Minibinder design against an H15 domain-containing protein from Onchocercidae

Target sequence: MGGLTTKSSKKQSGTPGTPKARSKKQGKKIAKTHPSYSQMIKEAISALKDRKGSSRVAILKYISTRYQLGDNGKRVHSQLRLAIKKGIASGKFTLAKGAGVNGSFRLD

Starting binder sequence: SFSPEEERRMIRMANRFLDRARRMSIDELRRLLRRIERILPAASPEKADELALQYLVYLQVLMRKERRAANQ

Backbone model:
């Protein structure tokens, strides 16, 4: 329920090293502002370089600061959880510590 | 994915977290996010899902507040 404003200001301003513009328009529809969740997870794990693996919240923090994931946090949570589960099952991610989606993950 | 019941429960929790996060200061949100980072590794699977959802909602609100403060 938004009722709200979003005075989203999206211009290229402010943040060196972040090519994403901070546009200020609502109503602008972009089909996709980020790669697949599987791809974003791979980028996060690679960038974090944690030898003990990267946790779900560490990955989430990284991708949230780098990409526009949308305002629906419950959807972002569900999509990330699903992509991690699928990636472990398919071998794209390796569980370094812990169990399942609440462990730490590395790339193979 | 989640069952329909679990999805509705997650939506209700996310809305409660959002309402609470909107009332918190940047410093309060930072402290809570650090607390979640510390306790998550030992949490049960179900609790970990709840904590990860809370983390995400609080982080998104924190980032919006930080962005507004930086753009003033």
């Amino acid at each position: 329920m938004g009722g709200l404003t979003t005075k989203s200001s999206k211009k290229q301003s402010g943040t060196p090293g972040t090519p994403k513009a901070r546009s200020k328009k609502q109503g602008k529809k972009i089909a996709k502002t980020h790669p697949s969740y599987s791809q974003m997870i791979k980028e996060a794990i690679s960038a974090l370089k944690d030898r003990k693996g990267s946790s779900r919240v560490a990955i989430l923090k990284y991708i949230s600061t780098r990409y526009q994931l949308g305002d629906n946090g419950k959807r972002v949570h569900s999509q990330l959880r699903l992509a991690i589960k699928k990636g472990i099952a398919s071998g794209k991610f390796t569980l370094a510590k812990g169990a399942g989606v609440n462990g730490s993950f590395r790339l193979d | 994915s989640f069952s329909p019941e679990e999805e509705r429960r997650m939506i209700r929790m996310a809305n409660r977290f959002l309402d609470r996060a909107r009332r918190m200061s940047i410093d309060e949100l930072r402290r809570l996010l650090r607390r979640i980072e510390r306790i998550l590794p030992a949490a049960s699977p179900e609790k970990a899902d709840e904590l990860a959802l809370q983390y995400l909602v609080y982080l998104q609100v924190l980032m919006r507040k930080e962005r507004r403060a930086a753009n003033q």

All structures and effects on binding described here are computational predictions, and none has been measured.

1. A52Q is predicted to destabilize the complex severely relative to the parent, which for now is the starting design. A52, on binder helix 3, rests against target R56, whereas with glutamine there the binder cannot be placed reliably on the target. The longer, polar side chain probably does not fit where a methyl group does. The parent keeps A52.

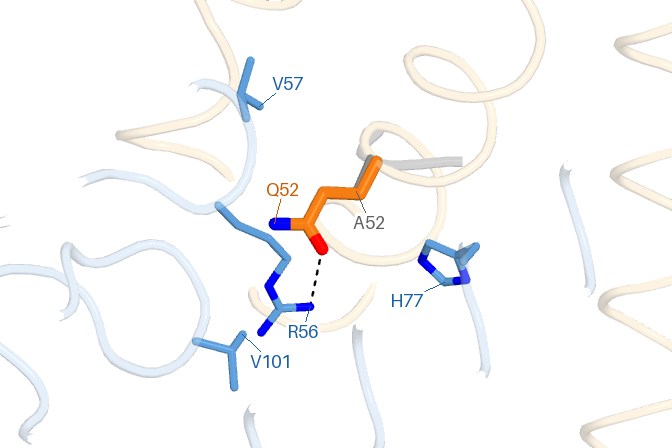
A52Q near target R56, V57, H77 and V101, with the old side chain in gray, the new one in orange and target residues in blue. Throughout, dashed lines are the polar contacts of just the one model drawn; some don't hold up in repeat predictions, and the text doesn't count them.

2. E37D is predicted to diminish binding. In the parent, E37 on binder helix 2 only grazes target V57 and K61, and the candidate has no dependable binding mode. Aspartate keeps the charge but has less reach and is less favorable in a helix. Either could matter, though such faint contacts do not settle the cause. The mutation is dropped.

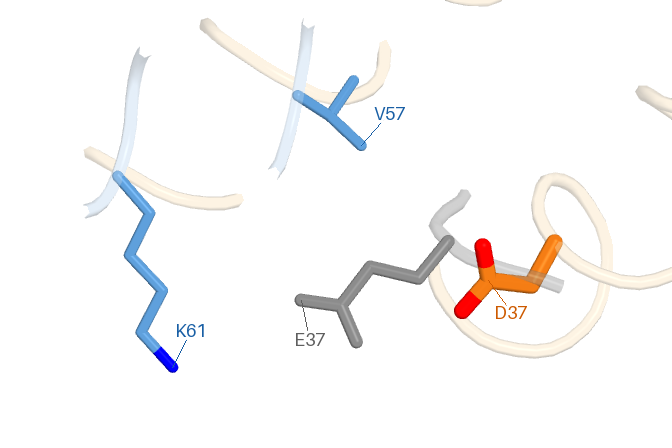
E37D beside target V57 and K61.

3. With E37R, predicted binding falls sharply. The glutamate's light contact with target V57 and K61 gives way to an uncertain placement of the whole binder. Reversing the charge next to K61 plausibly causes repulsion, which would explain why arginine fares worse than aspartate. E37 stays.

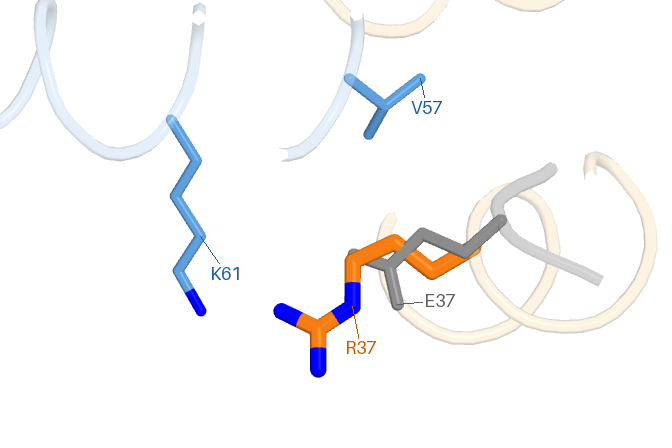
E37R beside target V57 and K61.

4. F2Y+Y55F is predicted to stabilize the complex greatly. In the binder's N-terminal loop, F2 lies against target R81, and tyrosine keeps that contact while adding a hydrogen bond to the same arginine. On helix 3, F55 sits against target V57 and K61 just as Y55 does. One ring thus gains a hydroxyl where it has a polar partner, and the other loses one beside a partly nonpolar surface. This candidate cannot separate the two effects. It becomes the parent, with both mutations.

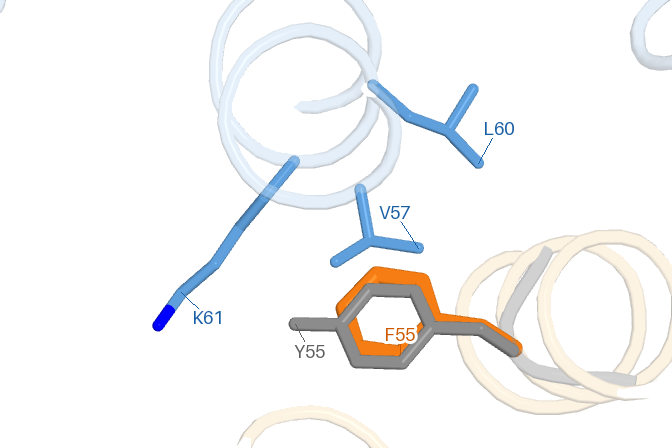
Y55F with target V57, L60 and K61.

5. E7D is predicted to boost binding. Position 7, on binder helix 1, forms a salt bridge with target K74 both before and after the mutation, so the contacts do not explain the gain. The shorter acid may hold the charge in a better position, with less flexibility to lose on binding. D7 is carried forward in the new parent.

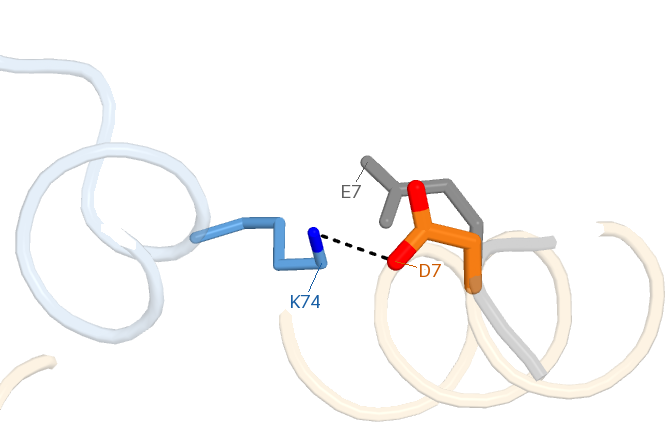
E7D next to target K74.

6. For A48G+L59S, the prediction is a much less stable complex. Both positions are on binder helix 3. A48 packs against target N102, while G48 instead makes a backbone hydrogen bond with target R56. L59 leans on target K61, but S59 finds no consistent partner, and binder M10 also loses its contact with target K74. Both mutations remove nonpolar surface and could loosen the helix, so the loss cannot be assigned to either one. Neither is kept.

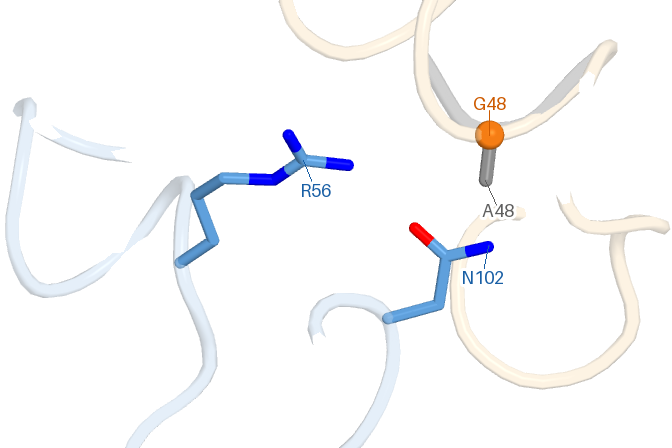
A48G with target R56 and N102.

7. I11K+Q60K is predicted to diminish binding markedly. I11 on binder helix 1 packs against target K74, which K11 hardly reaches. Q60 on helix 3 hydrogen-bonds to the backbone of target G70, in a loop, and K60 only brushes that residue. The candidate gives up both interactions and adds positive charge facing an already basic target. These are plausible causes, but their shares are unknown. The parent is unchanged.

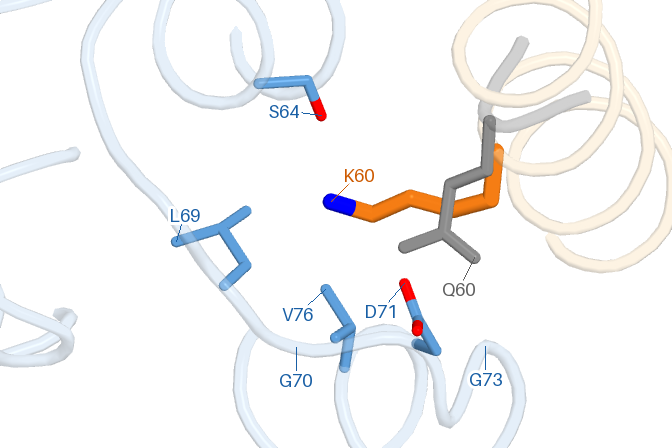
Q60K among target S64, G70, D71, G73 and V76.

8. F55Y is predicted to destabilize the complex. Binder F55 contacts target V57 and K61, while the restored tyrosine keeps only V57. This reversal isolates one half of candidate 4 and suggests that phenylalanine accounts for at least part of that gain. The hydroxyl may shift the ring away from the nonpolar stem of K61. F55 is retained.

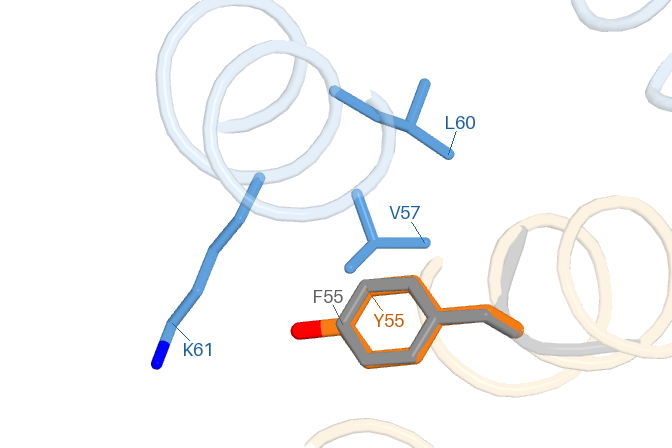
F55Y with target V57, L60 and K61.

9. I11S leaves predicted binding essentially unchanged. Serine on binder helix 1 makes only marginal contact with target K74, where isoleucine packs against it, so this packing appears dispensable. By inference, the loss in candidate 7 owes more to the charge of K11, to Q60K, or to both. With no clear gain, the parent keeps I11.

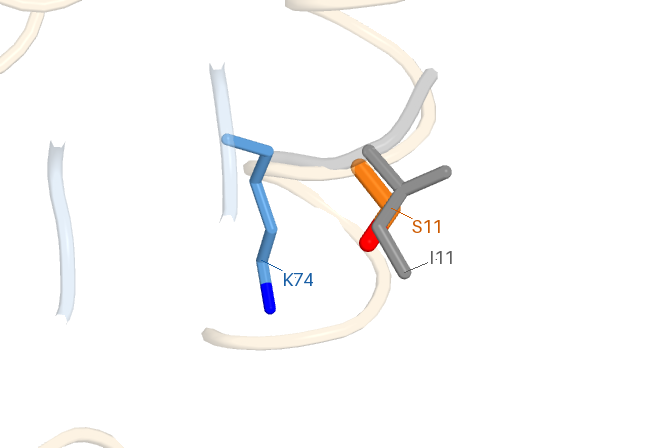
I11S next to target K74.

10. A large drop in binding is predicted for P41M+F55M. P41 on binder helix 2 has no lasting contact with the target, while F55 lies against target V57 and K61. The candidate yields no trustworthy arrangement of the two proteins. A flexible methionine may be a poor substitute for the flat ring, but replacing the proline could also alter the shape of helix 2. Both mutations are discarded.

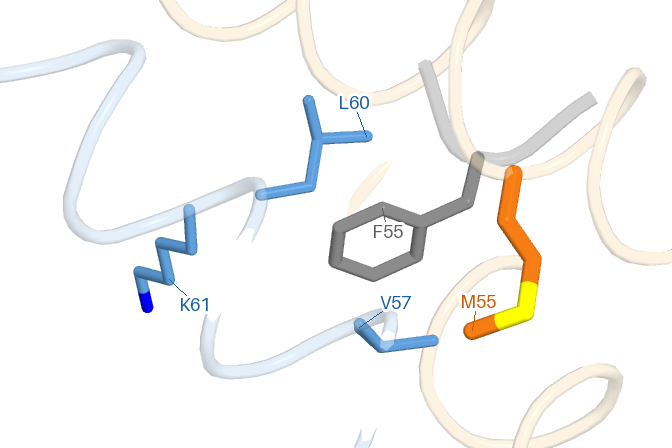
F55M with target V57, L60 and K61.

11. Q60P is predicted to destabilize the complex strongly. The parent's glutamine hydrogen-bonds to the backbone of target G70, and with proline the binder's position becomes uncertain. Proline cannot donate that bond. It also lacks the backbone NH that a helix needs, so it probably distorts helix 3, which supplies most of the interface. Q60 stays.

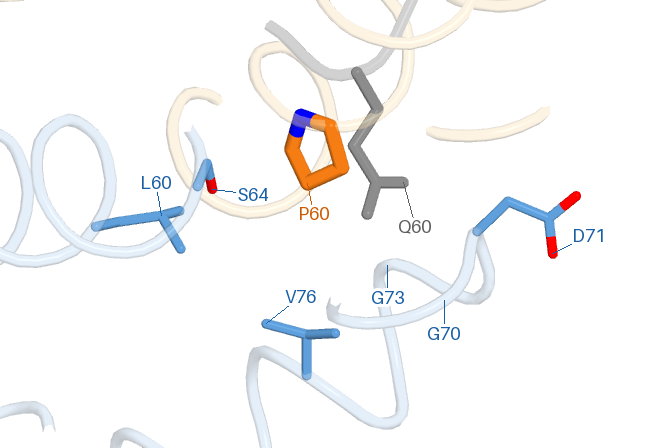
Q60P among target L60, S64, G70, D71, G73 and V76.

12. D7E+Q60R is predicted to diminish binding substantially. Binder E7 keeps the salt bridge that D7 makes with target K74. R60 keeps the glutamine's hydrogen bond to the backbone of target G70, adds another to the backbone of target D71 and packs against target G73. Binder P45 also gains a backbone hydrogen bond with target N102. These extra contacts do not account for the result. D7E undoes the favorable mutation of candidate 5, and the size of the loss hints that arginine costs something too, though it is not tested alone. The parent stands.

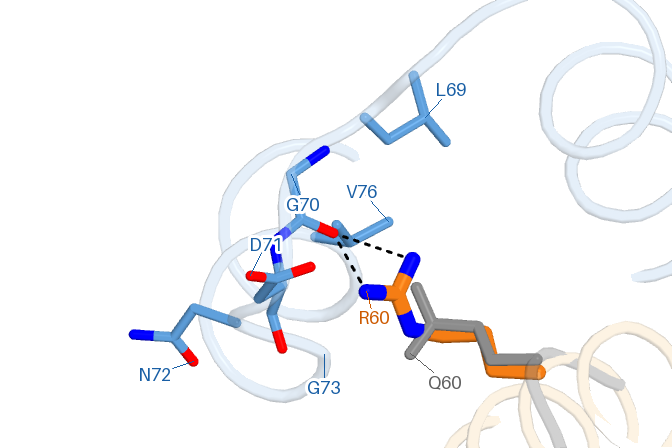
Q60R beside target G70, D71, N72, G73 and V76.

13. L56V is predicted to stabilize the complex. L56, midway along binder helix 3, packs against target L60, G73, V76 and H77, and valine keeps all of these except H77. Binder D49 loses its backbone hydrogen bond with H77 as well. In exchange, binder F55 and L59 now reach target L60, and binder Q60 adds a hydrogen bond to the backbone of target G73. The smaller side chain seems to let the helix settle closer to this nonpolar patch. The candidate becomes the parent.

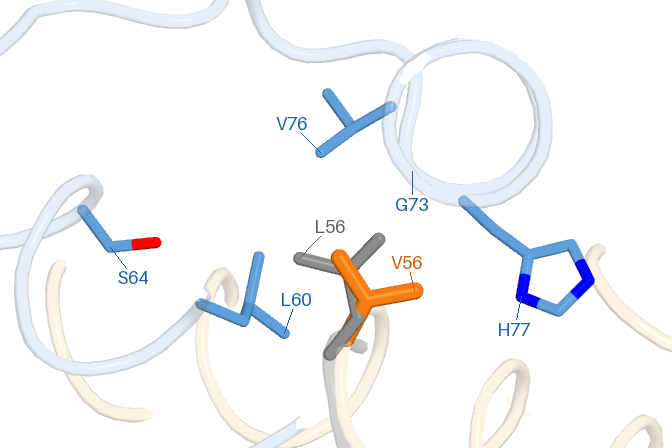
L56V among target L60, S64, G73, V76 and H77.

14. E37F+L59Y gives a steep decline in predicted binding. In the current parent, binder E37 forms a salt bridge with target K61, which F37 trades for packing on target V57 and A58. Binder L59 contacts target L60 and K61, while Y59 leaves L60, lies against K61 and S64, and hydrogen-bonds to target T65. Elsewhere, binder D49 and V56 make contact with target H77, and binder V57 meets target G73. The new contacts apparently do not make up for the lost salt bridge and leucine packing, although neither mutation is isolated. Both are set aside.

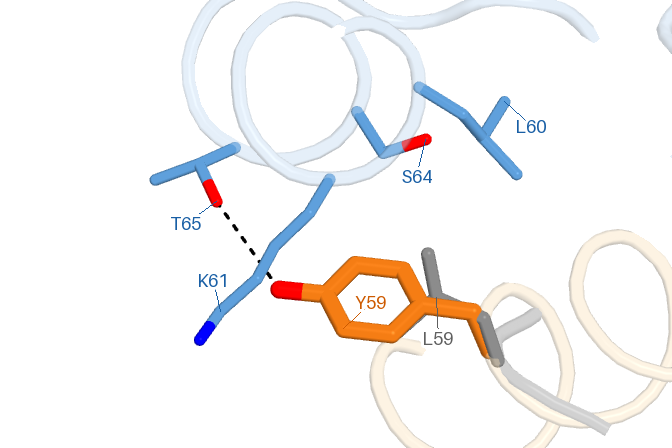
L59Y with target L60, K61, S64 and T65.

15. Y2R+V56F is predicted to make the complex far less stable. In this parent, binder Y2 hydrogen-bonds to target H77 and lies against target R81. R2 holds on to neither, perhaps because R81 repels it. Binder F56 keeps the valine's contacts with target L60 and V76, loses G73 and extends to H77 and L80. Binder E37, P45 and Q60 pick up contacts, but the salt bridge from binder D7 to target K74 disappears, as does the packing of binder D49 on target R81 and binder A52 on target R56. The bulky ring may push the binder out of position, though R2 could share the blame. The parent keeps Y2 and V56.

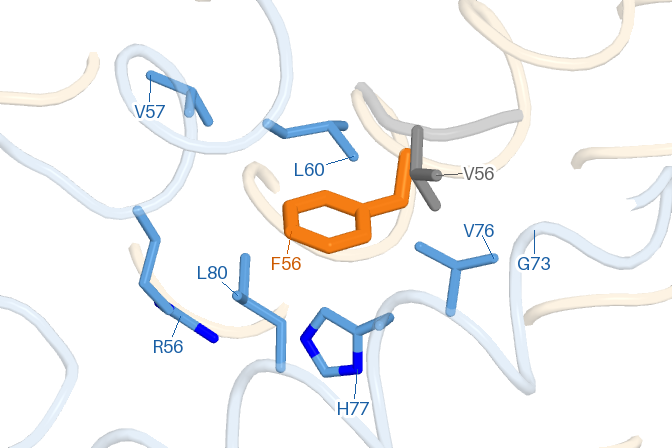
V56F among target R56, L60, G73, V76, H77 and L80.

16. D7I is predicted to diminish binding. The aspartate on binder helix 1 pairs with target K74, whereas isoleucine has no persistent contact with the target. Together with candidate 5, this suggests that the position benefits from a negative charge, preferably on a short side chain. D7 is retained.

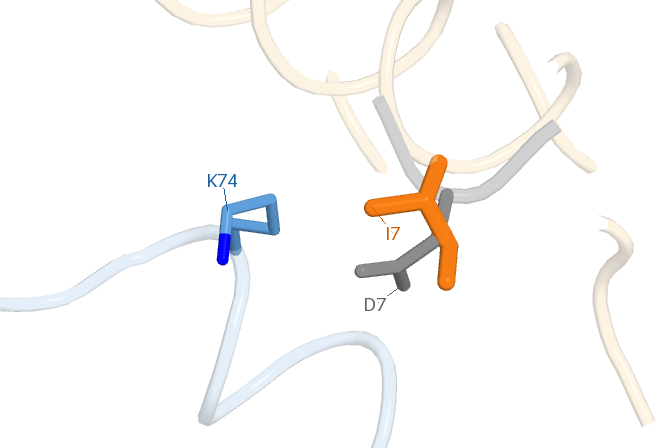
D7I next to target K74.

17. P45S+R64K has no appreciable effect on predicted binding. At position 45 on binder helix 3, neither proline nor serine engages the target consistently. Farther along that helix, K64 preserves the salt bridge that R64 makes with target D71, so either basic side chain appears adequate. The parent remains as it is.

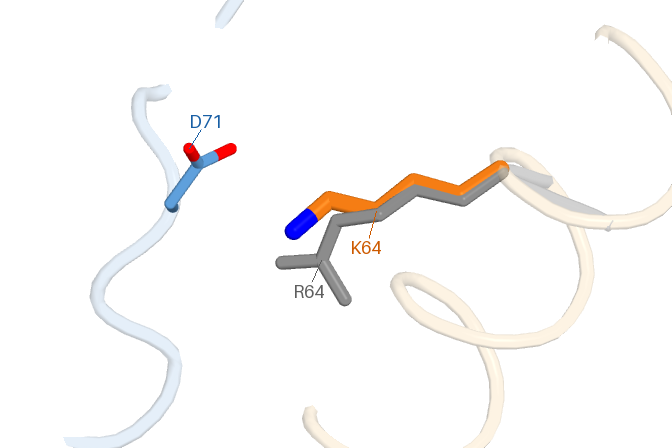
R64K next to target D71.

18. F55R is predicted to destabilize the complex severely. Binder F55 covers target V57, L60 and K61, and with arginine in its place no reliable binding mode emerges. The likely cause is the exchange of a nonpolar ring for a positive charge on a hydrophobic patch bordered by target R56 and K61. The mutation is not adopted.

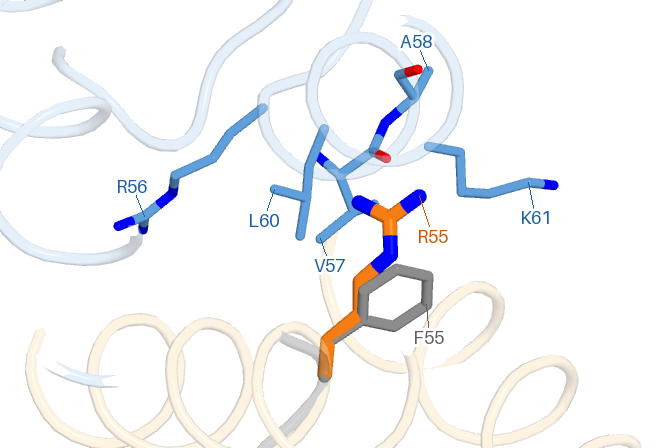
F55R, laid onto the parent's pose, with target R56, V57, A58, L60 and K61.

The best design overall is candidate 13, which carries F2Y+E7D+Y55F+L56V. It is predicted to bind far better than the starting design, and its interface is modelled with confidence.

Final binder sequence: SYSPEEDRRMIRMANRFLDRARRMSIDELRRLLRRIERILPAASPEKADELALQFVVYLQVLMRKERRAANQ

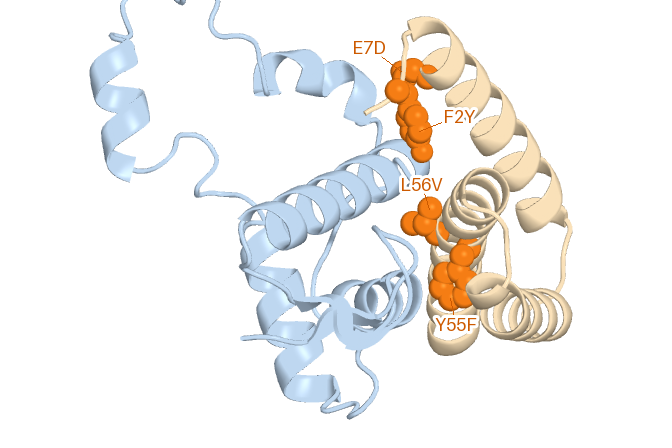
The final complex, with the target in pale blue, the binder in pale orange and the side chains that differ from the start as orange spheres.

For this target, the predictions favor a binder whose helix 3 presents well-fitted nonpolar side chains to target V57, L60, G73 and V76 and to the stem of K61. Phenylalanine does better than tyrosine at binder position 55, valine does better than leucine at 56, and alanine does much better than glutamine at 52. L59 extends this surface, although it is only ever mutated alongside another residue.

Around that center, the predictions favor acidic residues facing the target's basic ones: a short aspartate at binder position 7 for target K74, and a glutamate at 37 for target K61. Binder D49 pairs with target R56 and R81, but is never varied. The best design also has tyrosine at 2 against target H77 and R81, and glutamine at 60 to hydrogen-bond with the backbone of target G70 and G73. Binder position 64 appears to accept arginine or lysine opposite target D71, and position 11 tolerates serine.

The predictions disfavor positive charge at binder positions 37 and 55, loss of the acid at 7 and proline at 60. Basic residues at 2, 11 and 60, glycine at 48, methionine at 55, phenylalanine at 37 or 56, and serine or tyrosine at 59 also warrant caution, with the caveat that each appears only in a double mutant. Added contacts alone are a poor guide, since several candidates gain them and are still predicted to bind much more weakly.